# An antibody interface on a Paenibacillus DUF3221 protein

A lone tryptophan marks the site examined here on a DUF3221 domain-containing protein from Paenibacillus. It lies on a strand, among hydrophobic and polar neighbours bordered by loops and helices. The binder was an antibody Fv. All structures and binding outcomes were model predictions, and experiments might show otherwise.

Target sequence: MGRVYKILDIHVLVIKDLATDDLEEDTNKLIQSNKYSEVYWISGVNLSEINIGDEIDITYDSLETSYPGILTAKKYTKLVDE

Starting design: VH: EVQLVESGGGLVQPGGSLRLSCAASGFTVNEYHMSWVRQAPGKGLEWVANIFAYSDATYYLDSLKGRFTISRDNAKNSLYLQMNSLRAEDTAVYYCARGYEVGKSDPVPWGQGTLVTVSS VL: DIQMTQSPSSLSASVGDRVTITCRASQGINNDLAWYQQKPGKAPKLLLYAASILFSGVPSRFSGSGSGTDFTLTISSLQPEDFATYYCQQQYDNPYTFGQGTKVEIK

Here is the predicted structure of the unmutated complex.
Amino acid sequence: MGRVYKILDIHVLVIKDLATDDLEEDTNKLIQSNKYSEVYWISGVNLSEINIGDEIDITYDSLETSYPGILTAKKYTKLVDE
Amino acid sequence: EVQLVESGGGLVQPGGSLRLSCAASGFTVNEYHMSWVRQAPGKGLEWVANIFAYSDATYYLDSLKGRFTISRDNAKNSLYLQMNSLRAEDTAVYYCARGYEVGKSDPVPWGQGTLVTVSS
Amino acid sequence: DIQMTQSPSSLSASVGDRVTITCRASQGINNDLAWYQQKPGKAPKLLLYAASILFSGVPSRFSGSGSGTDFTLTISSLQPEDFATYYCQQQYDNPYTFGQGTKVEIK
């Protein structure tokens, strides 16, 4: 499960356990700090359904283990907080 | 003001190597997905490789794996394509292209292209 | 790899005509499709992304539709500056393949 942090092209950058205070932080600073160990560029997500700050749960078949990692969502669920 | 300029094209013999450069201005290359796309004379566009924003992850057209390497030098704000074991079918104009950010109105730049000719 | 097939390969049309170009993916790509315009001797220009979203500065006579495997680019009233070759590109999964192109010529 991760929080949507940035959208480039059709890819959504998702960060697991992203603190709300960091949503506005500079991307280079966050990535270079290594504060978050699970950071992924994700394709296969419908951009009309997704906003910055959303929590999503993602199922995938394969993962590129770079940092940020790269994956294509097989399925995803937008987690609604009521 | 946003601009991509390719260089390094030229005539090379089969089996040779060539390194293409793409200098970016008006934006930071690390902040966008970056790609190389080629077009053989009189033919269509062919995606070659990309490198993801903020990441060292790279992907290649299957037929080019092991021969071509995309890389980024953030200090020089530049993208590169190292091409090895070149073949006649690699003859093309090579374009450097920047990705886009959803919700932004900035132009999505492509360079002017650089010609690579692989011929005896 | 996902193959993208455009139809037709070329067409001739008059200024003012409605032009329709199709693109078919070899597997489902949701709406992760871009359309590009390329004039001779120039780099491609992005027209639409996410199948139907018009990129900034692109004239409203361009529109896109489709999802899954079948996609359409429509030019509602062809203008002289629209004579070009058009490419689709899937952006769903690497490698992000292009269609073979559709050349639009003046009749």

Numbering runs sequentially along each chain. Binder residues carry VH or VL, and unprefixed residues, such as the tryptophan, Trp41, belong to the target. Each round was built on and compared with the best design so far, the parent sequence.

## The strands and their rim

The first round swapped VH tyrosine 32 to arginine and VL tyrosine 96 to arginine. The former had grazed Leu8, and the latter hydrogen-bonded to His11. Predicted binding was on par with the parent sequence, which was retained. VL Arg96 traded its bond for a salt bridge with Asp9, perhaps an even exchange.

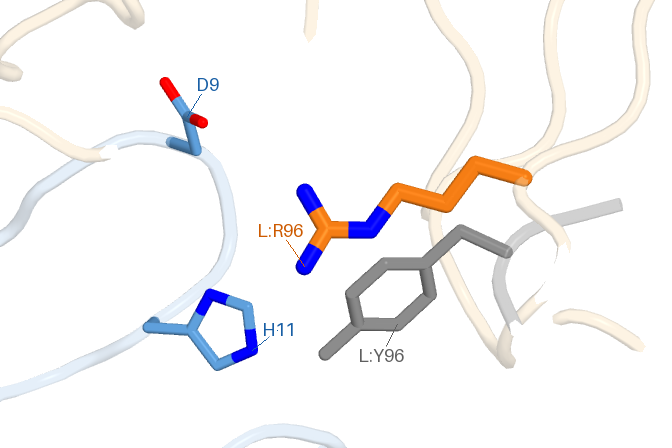
VL tyrosine 96 to arginine near Asp9 and His11, with the old side chain gray, the new orange and target residues blue. In every panel, a dashed line is a polar contact in that particular model; the description keeps to bonds found in a majority of the models.

Round two changed VH serine 55 to aspartate and VL asparagine 31 to serine. The original serine had bonded to the Pro68 backbone, while the asparagine brushed Asn46. Modelled binding stayed level, and neither swap was kept. VH Asp55 bonded to Ser66 instead, apparently an equivalent partner, and VL Ser31 made no lasting contact.

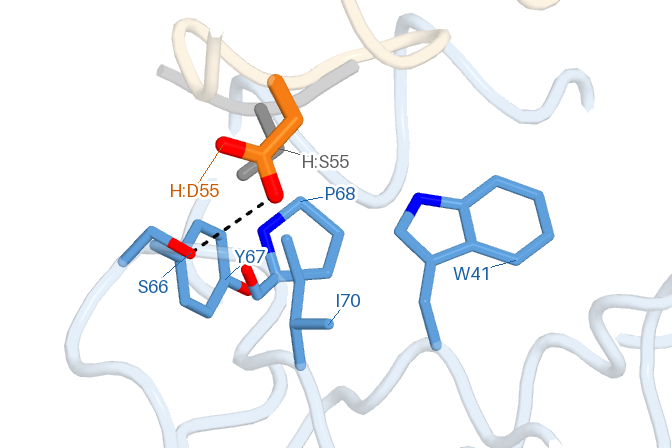
VH serine 55 to aspartate beside Ser66, Pro68 and Ile70.

Round three paired VH histidine 33 to phenylalanine with VH serine 55 to isoleucine, removing the Pro68 bond. The histidine had lain against Leu8, Asp9, His11 and Trp41. Predicted affinity improved, and both swaps entered the parent sequence. VH Phe33 kept all those neighbours but Asp9, and VH Ile55 met Ile70. Nonpolar side chains plausibly suited this largely hydrophobic surface, though neither swap was tested alone.

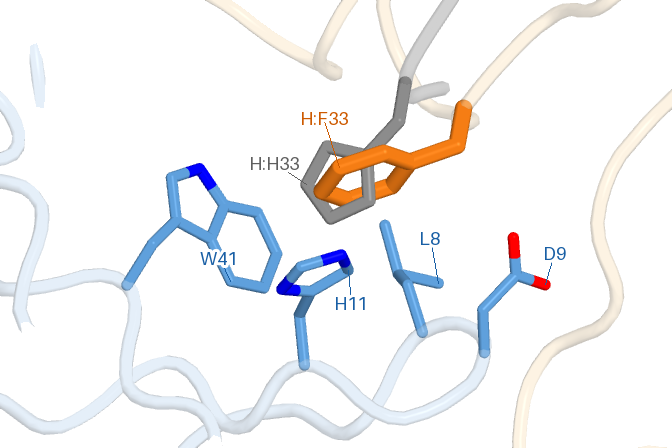
VH histidine 33 to phenylalanine among Leu8, Asp9, His11 and Trp41.

Round four combined VH phenylalanine 52 to isoleucine, VH tyrosine 59 to tryptophan and VL isoleucine 53 to glycine. The phenylalanine had contacted His11, Trp41 and Ile70, the tyrosine skimmed Glu64 and Ile70, and the isoleucine touched Ser48. The variant was predicted to underperform the parent sequence by far and was discarded. VH Ile52 reached only Ile70 and the other new residues disengaged, so lost packing was a likely cause.

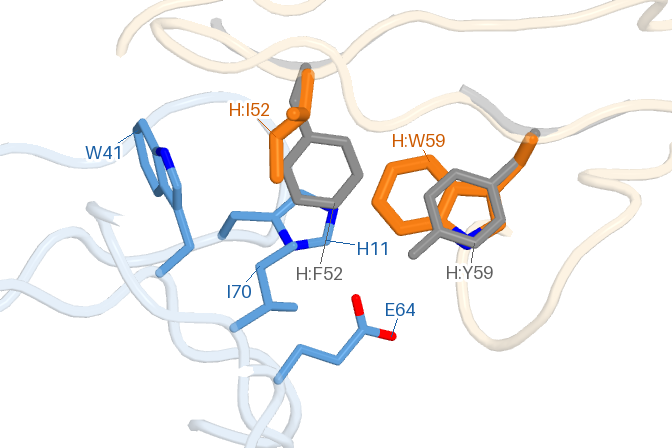
VH phenylalanine 52 to isoleucine and VH tyrosine 59 to tryptophan near His11, Trp41, Glu64 and Ile70.

Round five swapped VH asparagine 30 to valine and VH glutamate 31 to aspartate, residues that had respectively grazed Asn28 and sat near the like-charged Asp26. Computed binding matched that of the parent sequence, which stood. VH Val30 rested against Asn28, but VH Asp31 presumably preserved any repulsion.

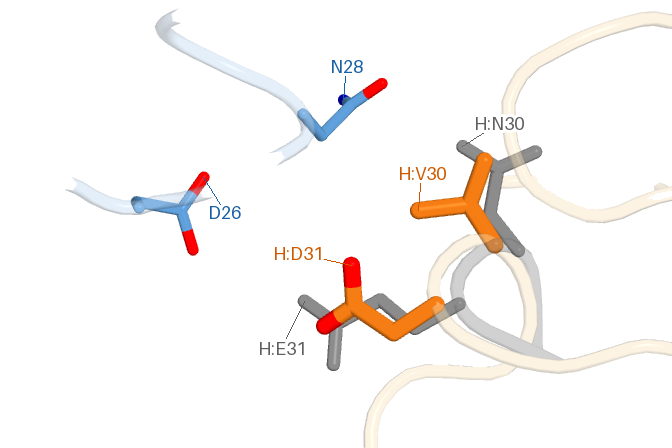
VH asparagine 30 to valine and VH glutamate 31 to aspartate near Asp26 and Asn28.

## The Gly44 to Ser48 stretch, Lys6 and the Thr27 helix

Round six made VL asparagine 30 to leucine, VL asparagine 31 to aspartate and VL asparagine 94 to histidine. Only VL Asn31 had engaged the target, bonding to Asn46. Predicted binding rose, and all three were carried forward. VL Leu30 settled against Gly44, while VL His94 remained unengaged. VL Asp31 lay against Asn46 and hydrogen-bonded to Ser48 and the Leu47 and Ser48 backbone. Carboxylates suit the exposed amides at a helix start, which may explain the shared gain.

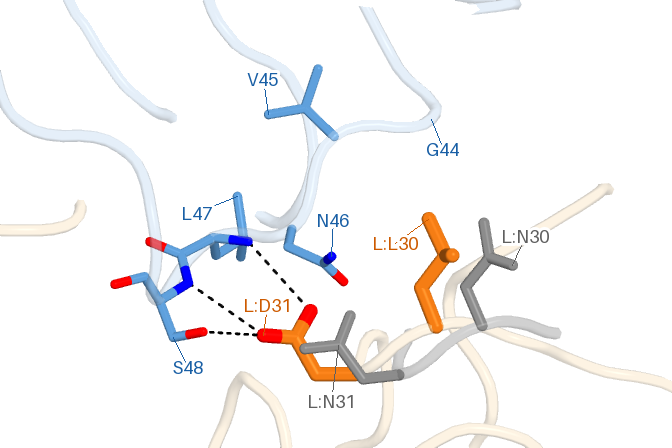
VL asparagine 30 to leucine and VL asparagine 31 to aspartate along Gly44 to Ser48.

Round seven introduced VH glutamate 31 to asparagine, VH tyrosine 32 to serine and VH glutamate 101 to tyrosine. In the parent sequence, these respectively bonded to Asn28 near Asp26, brushed Leu8, and salt-bridged Lys6 while touching Leu8. Predicted affinity was badly compromised, and the swaps were dropped. The Asn28 and Leu8 contacts survived, leaving the broken salt bridge as the leading suspect.

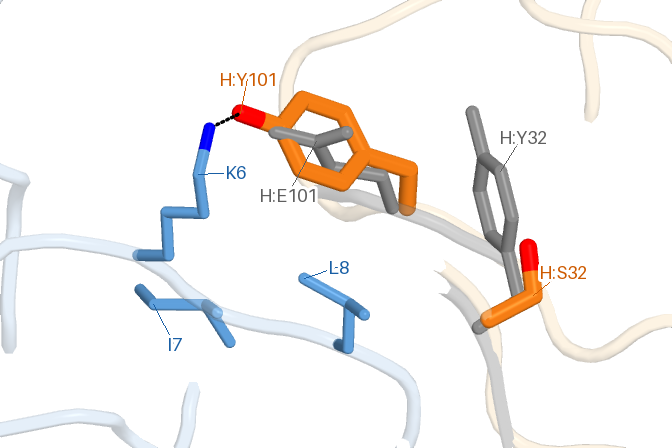
VH glutamate 101 to tyrosine and VH tyrosine 32 to serine near Lys6, Ile7 and Leu8.

Round eight joined VH tyrosine 54 to proline with VH glutamate 101 to glutamine, the Lys6 partner. The tyrosine had nestled among Thr27, Asn28, Ile31 and Trp41. The variant fell far short of the parent sequence in modelled binding and was set aside. It could not be placed reliably on the target, so its contacts offered no explanation.

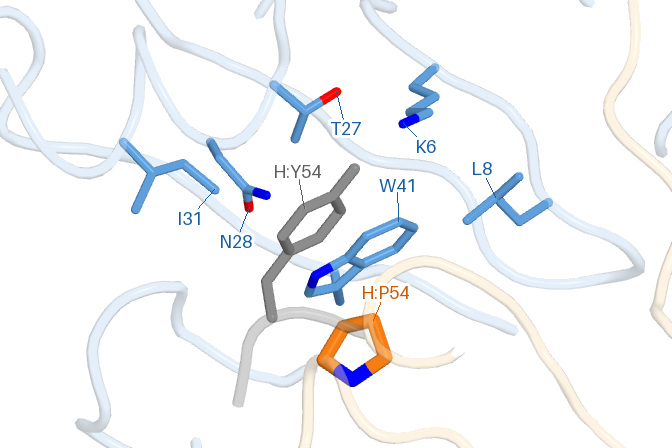
VH tyrosine 54 to proline, with Thr27, Asn28, Ile31 and Trp41.

Round nine tested VH alanine 57 to lysine and VH glutamate 101 to asparagine, replacing a marginal Ile70 contact and the Lys6 partner. Predicted binding was weaker, so the parent sequence remained. VH Lys57 contacted Ile70 and salt-bridged Glu64, which lost its bond to VH Tyr59. This may have only partly offset the missing charge opposite Lys6.

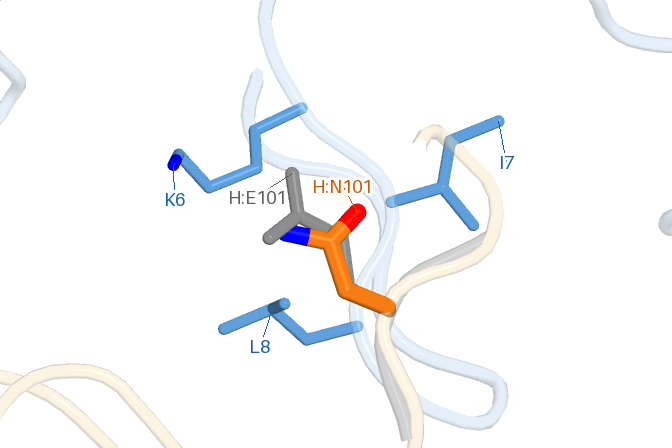
VH glutamate 101 to asparagine beside Lys6, Ile7 and Leu8.

Round ten changed VH tyrosine 54 to histidine and VH tyrosine 100 to aspartate. The former had bridged the Thr27 helix and Trp41, and the latter lay against Asp9, bonding to it through its backbone. Computed binding dropped steeply, and both were rejected. VH His54 bonded to Asn28 but lost Trp41, while VH Asp100 kept only the backbone bonds. Reduced aromatic packing, an acid near Asp9 and a lapsed Lys6 bridge could all have contributed.

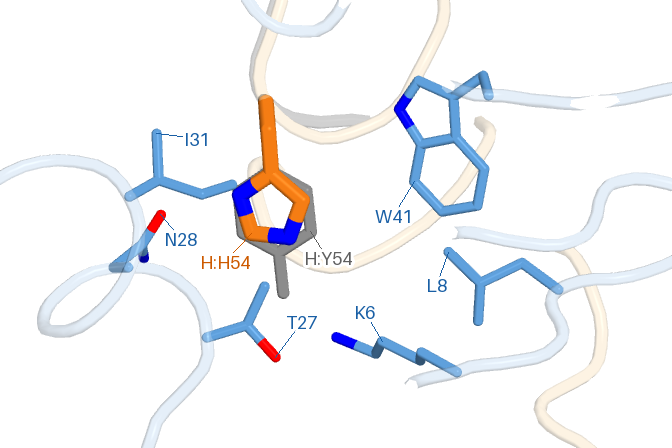
VH tyrosine 54 to histidine near Thr27, Asn28, Ile31 and Trp41.

Round eleven paired VH alanine 53 to tryptophan with VL aspartate 31 to glutamine. The alanine backbone had bonded to Trp41, and the aspartate to Leu47 and Ser48. Predicted affinity suffered greatly, and neither was kept. VH Trp53 touched Leu8, Thr27, Ile31, Trp41 and Pro68, but lost the backbone bond and seemingly crowded VH Tyr54 off Thr27 and Trp41. VL Gln31 retained only Asn46. Added bulk apparently could not replace specific bonds.

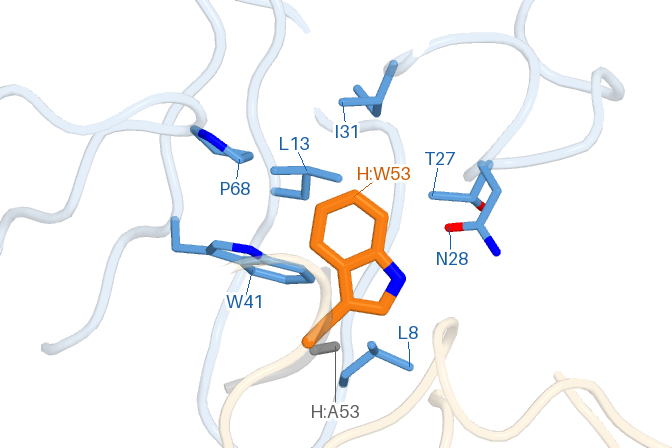
VH alanine 53 to tryptophan among Leu8, Thr27, Ile31, Trp41 and Pro68.

## Around Ile10, His11 and Ile70

Round twelve made one swap, VL aspartate 32 to asparagine, at a residue resting on Ile10. The variant was predicted to outperform the parent sequence and replaced it. VL Asn32 kept Ile10 and bonded to the Val45 backbone, probably because an amide can donate a hydrogen bond where a carboxylate cannot. VL Leu30 also reached Val45, and the VL Asp31 backbone bonded to Asn46.

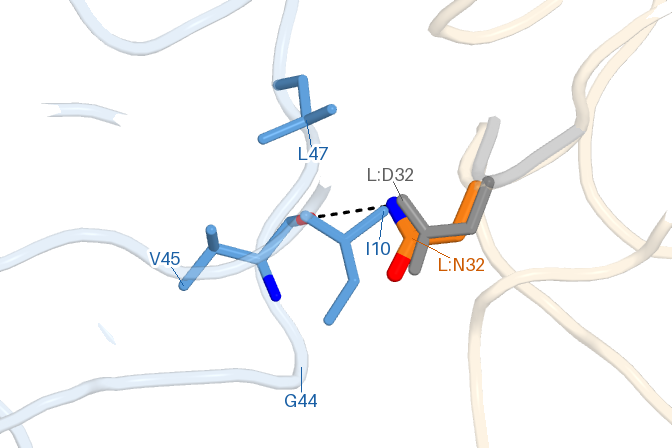
VL aspartate 32 to asparagine beside Ile10 and Val45.

Round thirteen combined VH phenylalanine 52 to leucine with VL asparagine 32 to leucine, replacing the ring against His11, Trp41 and Ile70 and the amide bonded to Val45. Modelled binding was much weaker, and the parent sequence was retained. VH Leu52 held only Ile70, and VL Leu32 touched Ile10 and Leu47 without the hydrogen bond. Either loss might have been responsible.

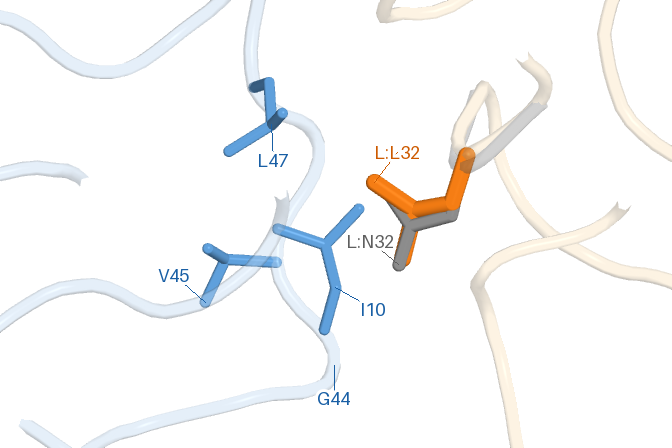
VL asparagine 32 to leucine near Ile10, Val45 and Leu47.

Round fourteen swapped VH alanine 57 to serine, at the fringe of Ile70. Predicted binding held steady, and the alanine stayed. The serine contact was equally faint, suggesting that either small residue was tolerated.

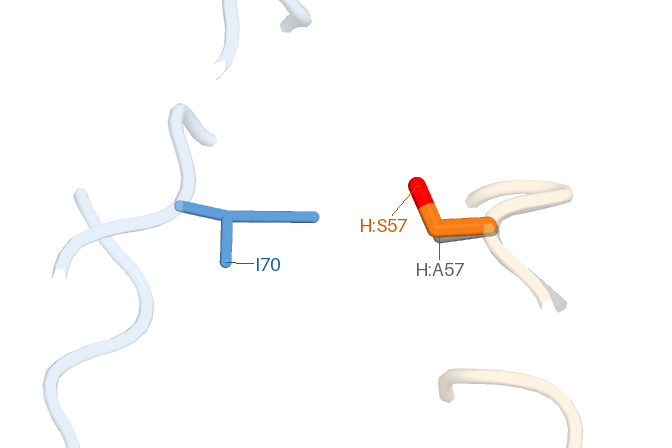
VH alanine 57 to serine beside Ile70.

Round fifteen brought VH phenylalanine 33 to tryptophan and VH tyrosine 59 to arginine. The phenylalanine had contacted Leu8, His11 and Trp41, and the tyrosine bonded to Glu64. Expected affinity declined, and both were discarded. VH Arg59 salt-bridged Glu64, but VH Trp33 lost Trp41, perhaps because its larger ring fitted less well.

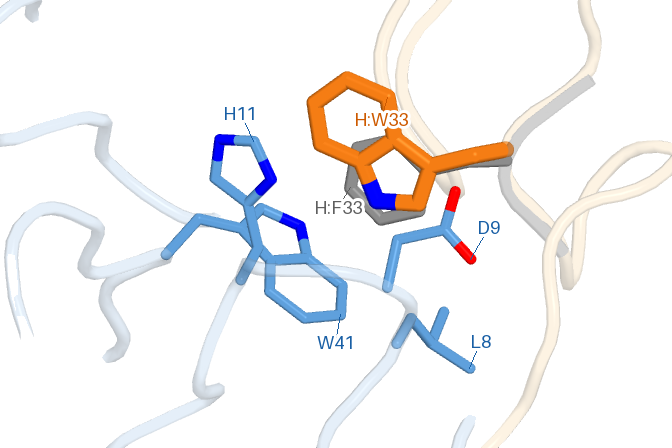
VH phenylalanine 33 to tryptophan among Leu8, His11 and Trp41.

Round sixteen tried VH phenylalanine 52 to isoleucine with VL aspartate 31 to tryptophan, altering the ring against His11, Trp41 and Ile70 and the residue bonded to Asn46, Leu47 and Ser48. The variant was predicted to trail the parent sequence by far and was not adopted. VH Ile52 only skimmed Trp41 and Ile70, VL Trp31 merely leaned on Asn46, and VL Asn32 lost Ile10 and Val45. Both contact patches appeared to loosen.

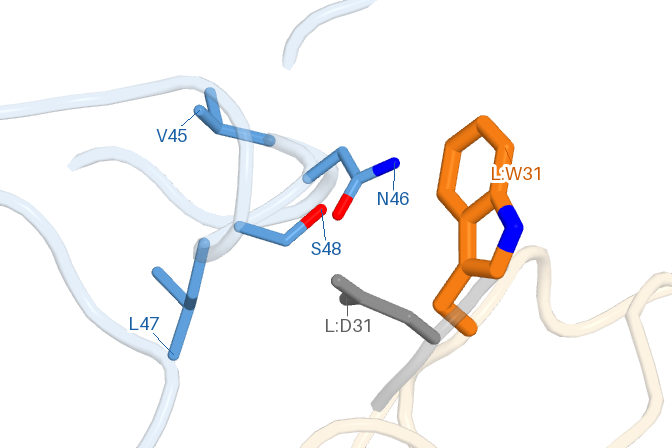
VL aspartate 31 to tryptophan along Val45 to Ser48.

## What the target wants

The best design came from round twelve and was predicted to bind far better than the start, with a confidently modelled interface. It carried VH Phe33 and Ile55 and VL Leu30, Asp31, Asn32 and His94.

Final design: VH: EVQLVESGGGLVQPGGSLRLSCAASGFTVNEYFMSWVRQAPGKGLEWVANIFAYIDATYYLDSLKGRFTISRDNAKNSLYLQMNSLRAEDTAVYYCARGYEVGKSDPVPWGQGTLVTVSS VL: DIQMTQSPSSLSASVGDRVTITCRASQGILDNLAWYQQKPGKAPKLLLYAASILFSGVPSRFSGSGSGTDFTLTISSLQPEDFATYYCQQQYDHPYTFGQGTKVEIK

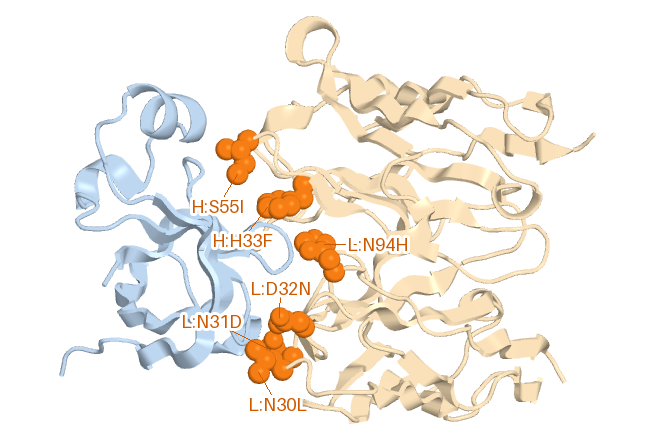
The final complex, with the target pale blue, the binder pale orange and side chains differing from the start as orange spheres.

The predictions favored aromatic rings around Trp41: phenylalanine at VH 33 and 52 and tyrosine at VH 54, supported by isoleucine at VH 55 against Ile70. They also favored glutamate at VH 101 opposite Lys6, flanked by backbone bonds from VH Tyr100 to Asp9 and VH Val102 to Ile7. Along Gly44 to Ser48, they preferred leucine at VL 30, aspartate at VL 31 and asparagine at VL 32, the only gain isolated by a single swap.

The changes to avoid, inferred from combined swaps, were aliphatic residues at VH 52, neutral residues at VH 101, tryptophan at VH 33 or 53, and longer or bulkier residues at VL 31. New salt bridges to Asp9 or Glu64 brought no net predicted gain in the combinations tried.